# Side-chain replacements in a phosphoglycolate phosphatase minibinder

The starting design is an 80-residue minibinder that lays its third and fourth helices against phosphoglycolate phosphatase from Acidilobales.

Target sequence: MIKYVATDVDGTLTIRRGDVRISIEAINGIRLLESNGIKVSLISGNSLPVTLGLRGYIGASGPAIAENGCIIYFHGYKHICNKTPPDELKDIALKMGLIESWQNKFRFHDLAFFIPRNMDKSKIKDLINEIEKNSNKYGFKVLWSGYALHILPEMGGKGFGVKIASELLGFKEEEVATIGDGENDLDMLNFGILSACPSDASEEVKKTVKYVASKPGGEGFLEIANYILKINNQNSG

Starting design: GFFGYLAYLQGILKGMNREERIEKLKELMKDNDFFERFGIFLFAAHMVEPAIEDKEEKKKFSEMREEYEDAFVEFMKENR

Backbone model:
């Protein structure tokens, strides 16, 4: 029986990939799970204040996991990662024309950047590879979500965050479902008895998960929430 | 709500200079419930600020928000 749901935010709880608006259907899905005794964690690349705000206003009760697994909050915060990105990595990203996320003021381990709209799309892979080469020299890695580039410690990742959150709540992997949309969610999506994604998730995610929703973004999330309740009822007893 | 919590904070910090306000906020953040509510407030402040139409009021709000954010960042750096 699934007792805990860990979900990405951007691209999963939003109306669709690339949209910043939280879906009304996603909020309904989270509250439906919570009202049925299933705890929900928001796991994101966002800073801690943003993740806490989303958790509080949406009504999720599980641990909040910020900075791609590097910070966890559950009745207090804890730094999971042990490195802060050196200024050289930020300078390299800026020199390559990336736009710094305003949330970096509140980040301690992760840095986020956006690709300018006018940048040649064919150059994105080479740009990511160049930033990754430089990051690796300092013990950092790159995660590309399809719309944001994150530089974070090699030890970081959403999968590690889900594992810690499950342990804090006392739930076994067999009691966990994970929901995400991007390749930066893949480590998380390998954890739990059920993995799921919206219909507009990346092709790599759709190939990996056990359940692909018929609806995009937050409509997909609500579909997945109902599916979880259905399989829990079929397995109850 | 947001404005009630803002008034609560401003009441606690009344009469203090910038350094005193930052240190007071850091002391309050040692309480986990305060820390969580304050983090939510900082997120909400970023959402409210664009809706402030009066330029002088927006500037005062922005200065307060940046100060409170500085306290949050300092607290987390000191309690790693």
């Amino acid at each position: 029986m699934i007792k805990y749901v860990a979900t990405d935010v951007d691209g999963t709880l939003t109306i669709r990939r690339g949209d910043v608006r939280i879906s009304i259907e996603a909020i309904n899905g989270i509250r439906l799970l919570e009202s049925n005794g299933i705890k929900v964690s928001l796991i994101s690349g966002n800073s801690l204040p943003v993740t806490l705000g989303l958790r509080g206003y949406i009504g999720a009760s599980g641990p909040a996991i910020a900075e791609n697994g590097c910070i966890i909050y559950f009745h207090g915060y804890k730094h999971i990662c042990n490195k802060t990105p050196p200024d050289e990595l930020k300078d390299i990203a800026l020199k390559m024309g990336l736009i710094e996320s305003w949330q970096n003021k509140f980040r301690f381990h992760d840095l986020a950047f956006f690709i300018p709209r006018n940048m040649d799309k064919s150059k994105i892979k080479d740009l990511i590879n160049e930033i990754e080469k430089n990051s690796n020299k300092y013990g950092f890695k790159v995660l590309w979500s399809g719309y944001a580039l994150h530089i974070l410690p090699e030890m970081g990742g959403k999968g590690f965050g889900v594992k810690i959150a499950s342990e804090l709540l006392g739930f076994k992997e067999e009691e966990v479902a994970t929901i995400g949309d991007g390749e930066n969610d893949l480590d998380m999506l390998n954890f739990g008895i059920l993995s799921a994604c919206p219909s507009d998730a990346s092709e790599e995610v759709k190939k990996t998960v056990k359940y692909v929703a018929s609806k995009p973004g937050g409509e997909g999330f609500l579909e997945i929430a109902n599916y979880i309740l259905k399989i829990n009822n079929q397995n109850s007893g | 709500g947001f404005f009630g919590y803002l008034a609560y904070l401003q009441g606690i910090l009344k009469g203090m200079n910038r350094e005193e306000r930052i240190e007071k906020l850091k002391e309050l953040m040692k309480d986990n419930d305060f820390f969580e509510r304050f983090g939510i407030f900082l997120f909400a402040a970023h959402m409210v600020e664009p809706a402030i139409e009066d330029k002088e009021e927006k500037k005062k709000f922005s200065e307060m928000r940046e100060e409170y954010e500085d306290a949050f960042v300092e607290f987390m750096k000191e309690n790693r």

Binder helix 3 covers a largely hydrophobic target surface between Leu48 and Tyr57 and reaches the target's Tyr73 and Tyr77. Helix 4 runs past the target's Lys105, Phe106 and Phe108, ending in a short tail near the target's His79. All structures and binding effects here are predictions, not measurements, and may be mistaken.

## 1. Positions 36, 72 and 80

With phenylalanine in place of Glu36, lysine in place of Phe72 and serine in place of Arg80, the design ranks far lower than the start, which remains the baseline. No reliable pose emerges. Likely costs include losing Glu36's salt bridge to the target's Arg55 and putting a charge where Phe72 meets the target's Pro49 and Phe106, but the effects cannot be separated.

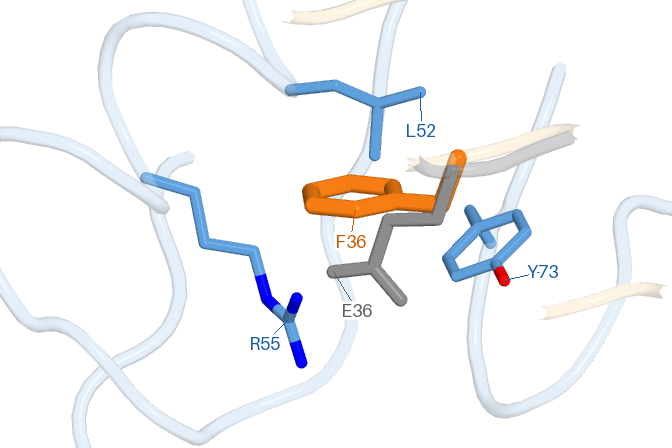
Phenylalanine (orange) in place of Glu36 (gray), overlaid on the baseline pose, with target residues Leu52, Arg55 and Tyr73 in blue. Each close-up shows one of several predicted models, with close polar atoms joined by dashes; only those that persist from model to model count as bonds in the text.

## 2. Position 39

Alanine in place of Gly39 leaves computed binding about the same. The added methyl group on helix 3 rests against the target's Pro49, which glycine only grazes. There seems to be room for it but little to gain, and glycine stays.

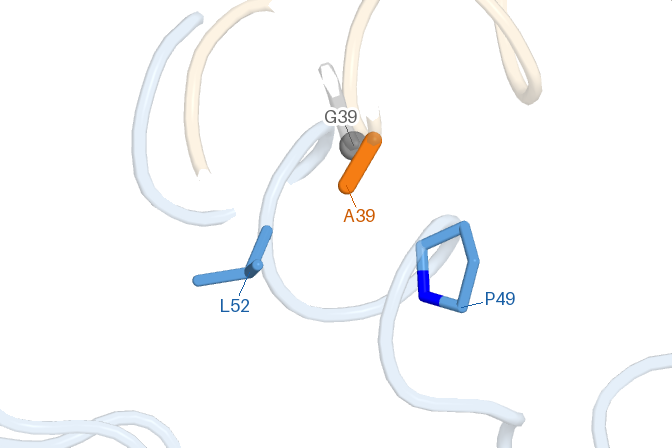
Alanine in place of Gly39, beside the target's Pro49 and Leu52.

## 3. Position 73

Alanine in place of Val73 is expected to hurt and is not kept. From helix 4, valine touches the target's Lys105, Phe106 and Phe108, while alanine reaches only Phe108. The binder's Leu42 picks up contact with the target's Phe106, apparently too little to make up for the lost packing.

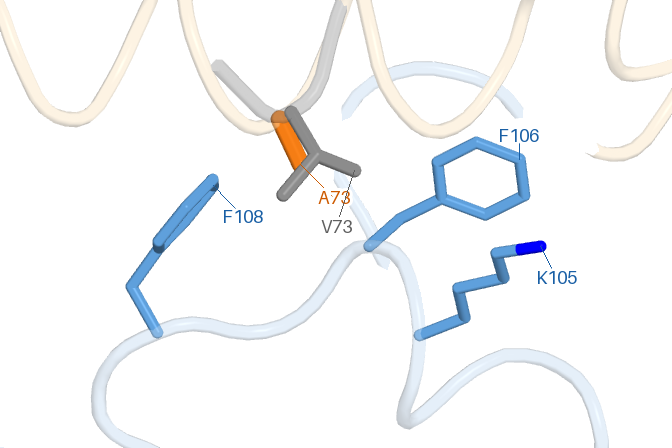
Alanine in place of Val73, with the target's Lys105, Phe106 and Phe108.

## 4. Positions 40, 72 and 75

Leucine in place of Ile40, aspartate in place of Phe72 and tyrosine in place of Phe75 send computed binding sharply down. The baseline stands, with Ile40 against the target's Leu52, Gly53 and Tyr57, and Phe75 against its Tyr77. The new design cannot be placed with confidence. Burying a carboxylate at position 72 is a plausible cause, though the other replacements may contribute.

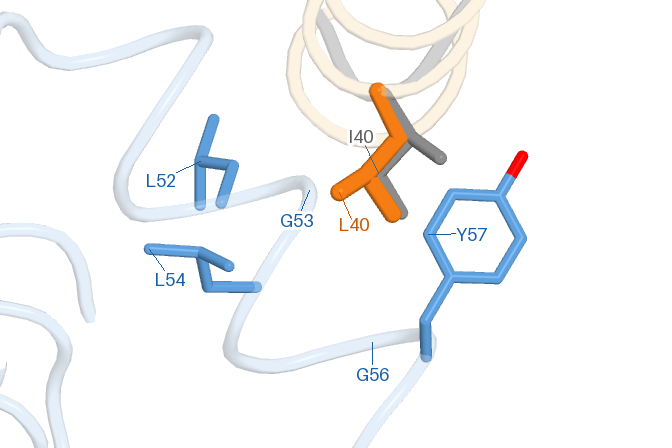
Leucine in place of Ile40, overlaid on the baseline pose near the target's Leu52, Gly53 and Tyr57.

## 5. Position 76

With leucine in place of Met76, the design is predicted to bind much worse, so the baseline is unchanged. Methionine extends from helix 4 to lie among the target's Leu48, Tyr77 and Phe108. Leucine is also hydrophobic, but its shorter, branched chain may fit poorly there. Without a dependable pose, that remains an inference.

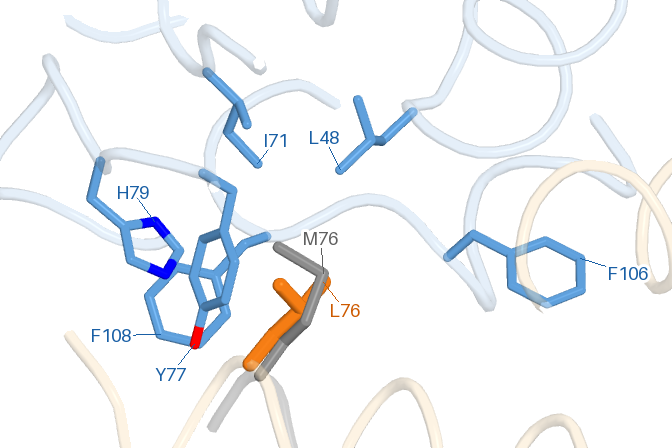
Leucine in place of Met76, among the target's Leu48, Tyr77 and Phe108.

## 6. Positions 70, 77 and 80

Phenylalanine in place of Asp70, arginine in place of Lys77 and glutamine in place of Arg80 rank about level with the baseline and are not adopted. Asp70's salt bridge to the target's Lys105 disappears, as does Arg80's hydrogen bond to the target's Thr84, and position 77 now only brushes the target's Phe108. These contacts appear dispensable, unless the replacements offset one another.

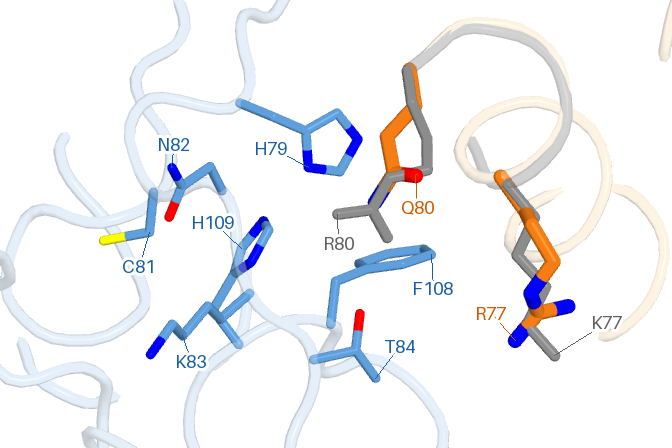
Glutamine in place of Arg80 and arginine in place of Lys77, near the target's His79, Thr84 and Phe108.

## 7. Positions 35, 46 and 69

A design with isoleucine in place of Phe35, lysine in place of His46 and proline in place of Glu69 ranks far lower and is dropped. Its pose is uncertain. In the baseline, Phe35 sits against the target's Leu48, Tyr73 and Tyr77, His46 meets the target's Trp102, and Glu69 pairs with the target's Lys105. Any of these could be disturbed, and proline may also distort helix 4.

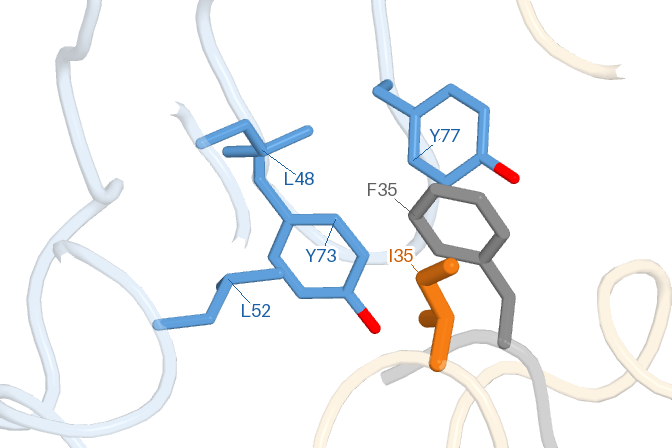
Isoleucine in place of Phe35, with the target's Leu48, Tyr73 and Tyr77.

## 8. Positions 8, 76 and 80

With phenylalanine in place of Tyr8, arginine in place of Met76 and glutamine in place of Arg80, computed binding goes up. This design becomes the baseline.

Arg76 gives up methionine's contacts with the target's Leu48, Tyr77 and His79. Instead it lies along the target's Phe106, Arg107 and Phe108 and hydrogen-bonds to the backbone of Lys105 and Arg107, a natural role for a long chain tipped with hydrogen-bond donors. Gln80 retains a hydrogen bond to the target's Thr84, and position 8, on helix 1, has no lasting target contact. Elsewhere, Asn79's backbone hydrogen bond moves from the target's Tyr77 to its His79, and the binder's Asp70 and Lys77 lose their contacts. Arg76 is a plausible source of the gain, but this design does not isolate it.

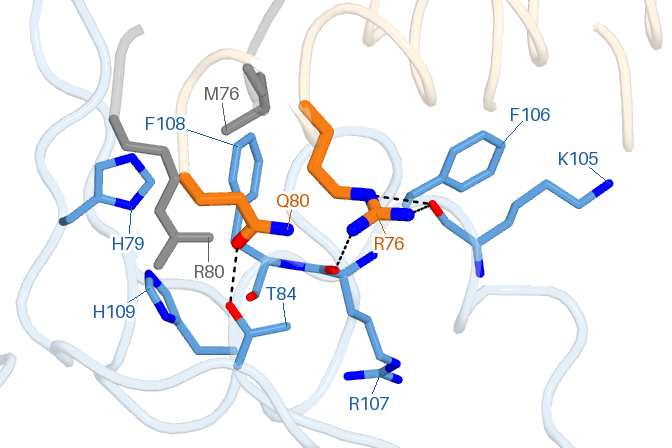
Arginine in place of Met76 and glutamine in place of Arg80, with the target's His79, Thr84 and Lys105 through Phe108.

## 9. Position 69

Isoleucine in place of Glu69 is predicted to bind far worse and is set aside. It still touches the target's Phe106 but loses both the packing and the salt bridge with the target's Lys105. This suggests that hydrophobic contact alone cannot stand in for the charge pair.

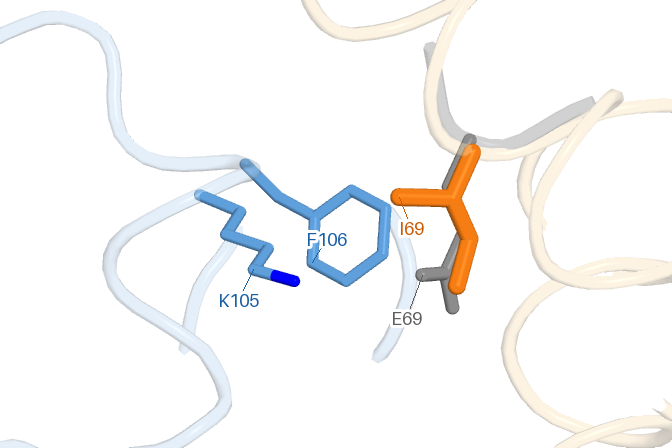
Isoleucine in place of Glu69, beside the target's Lys105 and Phe106.

## 10. Position 76

Tyrosine in place of Arg76 ranks much lower, so arginine stays. The ring settles against the target's Leu48, Tyr77, His79 and Phe108, but arginine's hydrogen bonds to the target backbone are gone. The binder's Glu69 and Phe75 also lose packing. New contacts from its Asp70, Val73 and Lys77 apparently fail to compensate, which points to the value of arginine's particular interactions.

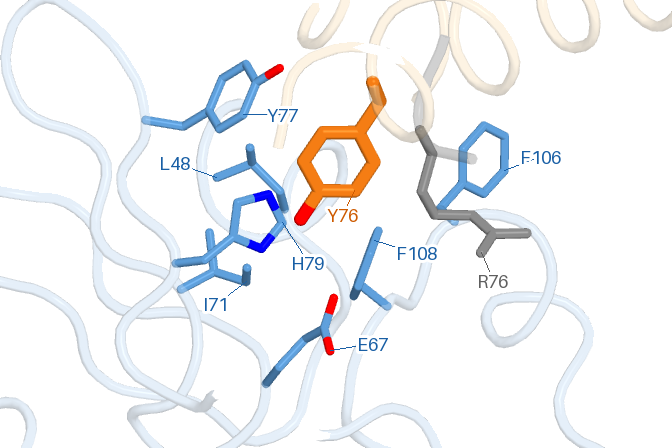
Tyrosine in place of Arg76, among the target's Leu48, Tyr77, His79 and Phe108.

## 11. Position 79

Computed binding goes down with serine in place of Asn79, and the baseline holds. In the binder's tail, asparagine has a backbone hydrogen bond with the target's His79, whereas serine only skims the target's Tyr77, His79 and Phe108. The larger side chain may help position the tail for that bond.

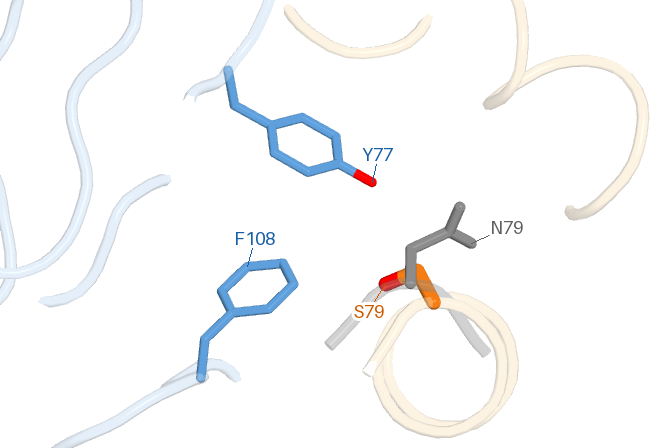
Serine in place of Asn79, near the target's Tyr77 and Phe108.

## 12. Positions 32, 35 and 75

Together, proline in place of Asn32, tyrosine in place of Phe35 and leucine in place of Phe75 are expected to hurt greatly, and none is kept. No convincing pose is found. Proline could disrupt Asn32's hydrogen bonds with the target's Tyr73 and His75, while the other replacements alter the side chains resting on the target's Tyr77. Their individual shares are unknown.

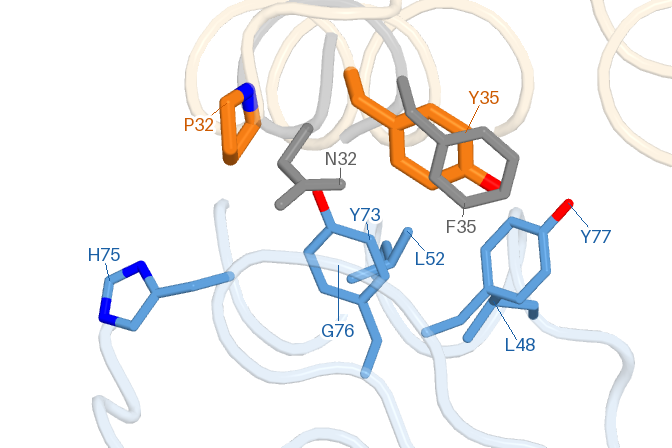
Tyrosine in place of Phe35 and proline in place of Asn32, overlaid on the baseline pose by the target's Leu48, Tyr73, His75 and Tyr77.

## 13. Position 69

Leucine in place of Glu69 ranks far below the baseline and is discarded. Like isoleucine, it keeps contact with the target's Phe106 and loses the target's Lys105. The same result from two hydrophobic shapes suggests that the missing charge matters more than the branching.

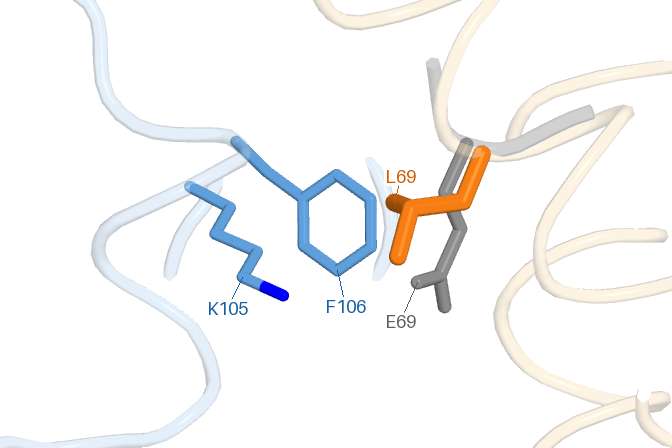
Leucine in place of Glu69, with the target's Lys105 and Phe106.

## 14. Positions 35, 39 and 44

With leucine in place of Phe35, serine in place of Gly39 and glycine in place of Ala44, computed binding falls steeply. The baseline is retained, and there is no trustworthy pose to explain the drop. Leucine removes an aromatic ring, serine brings a hydroxyl near the target's Pro49, and glycine may loosen helix 3 near the target's Tyr57.

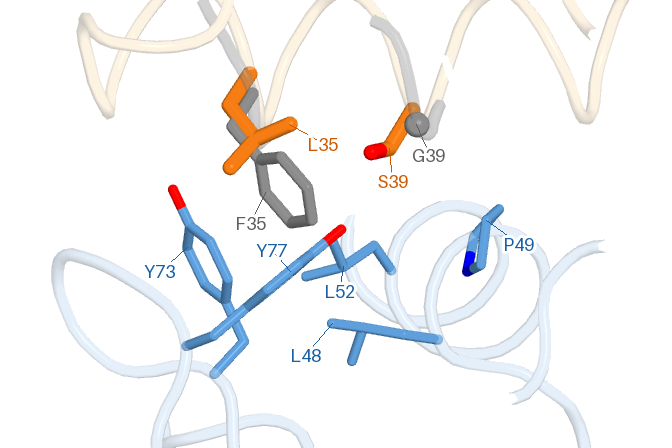
Leucine in place of Phe35 and serine in place of Gly39, near the target's Leu48, Pro49, Tyr73 and Tyr77.

## 15. Positions 10, 39 and 73

Lysine in place of Gln10, alanine in place of Gly39 and alanine in place of Val73 leave predicted binding essentially unchanged and are not carried forward. Position 10 makes no consistent target contact, Ala39 again meets the target's Pro49, and Ala73 scarcely reaches the target's Lys105. Alanine at 73 hurts in design 3, but valine in this baseline leans only on Lys105, so there may be less to lose. Compensation by the other replacements is also possible.

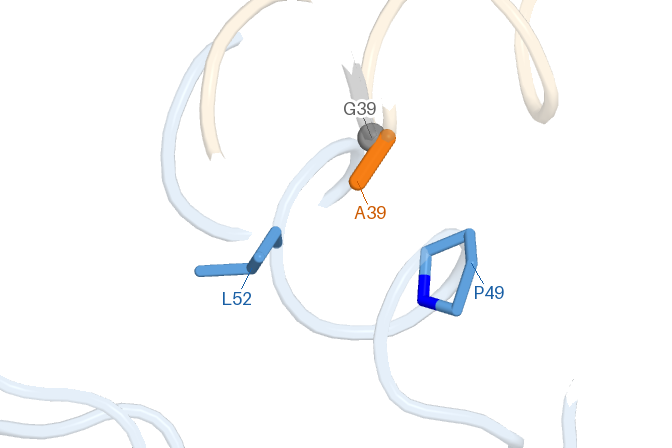
Alanine in place of Gly39, next to the target's Pro49 and Leu52.

## 16. Position 35

The design with histidine in place of Phe35 is predicted to bind much worse, and phenylalanine stays. This replacement alone is enough to leave the pose unresolved. Histidine's smaller, more polar ring probably suits the surface formed by the target's Leu48, Tyr73 and Tyr77 poorly.

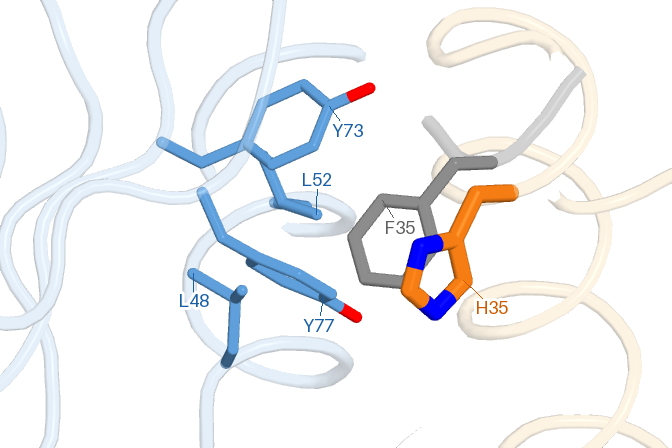
Histidine in place of Phe35, facing the target's Leu48, Tyr73 and Tyr77.

## 17. Position 69

Aspartate in place of Glu69 ranks higher and becomes the baseline. It preserves the salt bridge to the target's Lys105 and the packing against Lys105 and Phe106, while the binder's His46 gains contact with that same phenylalanine. The shorter acid may allow a snugger fit, though its own contacts do not explain the gain.

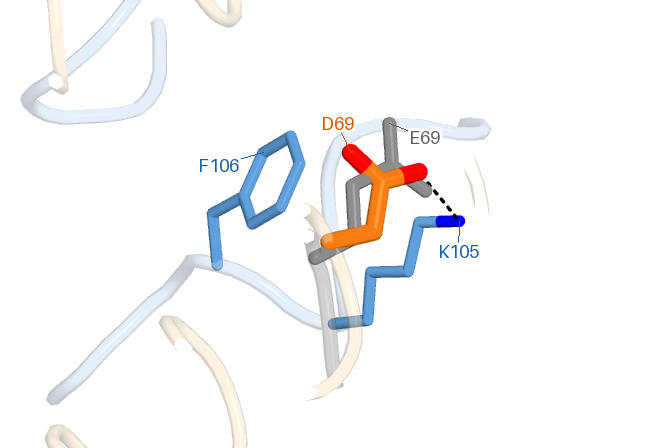
Aspartate in place of Glu69, beside the target's Lys105 and Phe106.

## What the predictions favor

Design 17 is the best overall and ranks far higher than the start. It carries phenylalanine in place of Tyr8, aspartate in place of Glu69, arginine in place of Met76 and glutamine in place of Arg80.

Final design: GFFGYLAFLQGILKGMNREERIEKLKELMKDNDFFERFGIFLFAAHMVEPAIEDKEEKKKFSEMREEYDDAFVEFRKENQ

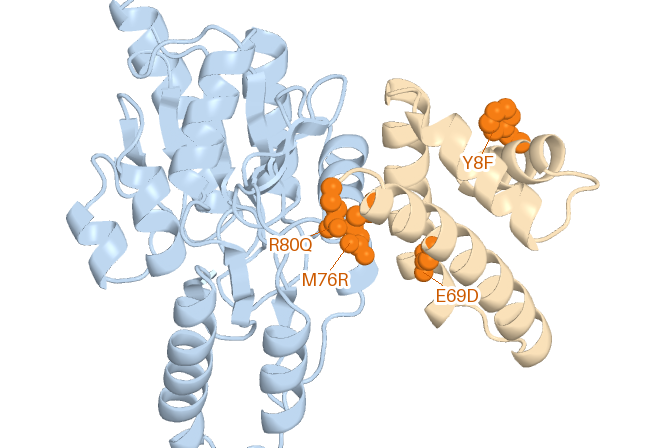
The final complex, with the target pale blue, the binder pale orange and side chains that differ from the start as orange spheres.

On binder helix 3, the predictions favor phenylalanine at 35, against the target's Leu48, Tyr73 and Tyr77, and accept glycine or alanine at 39. The binder's Ile40 and Phe43 add hydrophobic packing, and its Asn32 and Glu36 add polar contacts, though none of these four is tested alone.

On helix 4, they favor an acid at 69, preferably aspartate, to pair with the target's Lys105, and arginine at 76 to reach the target backbone nearby. The binder's Phe72 and Phe75 supply aromatic packing but are only replaced in combinations. Valine is the safer choice at 73. In the tail, asparagine is preferred to serine at 79, while 80 appears to accept arginine or glutamine.

The clearest replacements to avoid, according to the predictions, are histidine at 35, leucine or isoleucine at 69, and leucine or tyrosine at 76. With less certainty, they also argue against a charge at 72 and proline in the interface helices.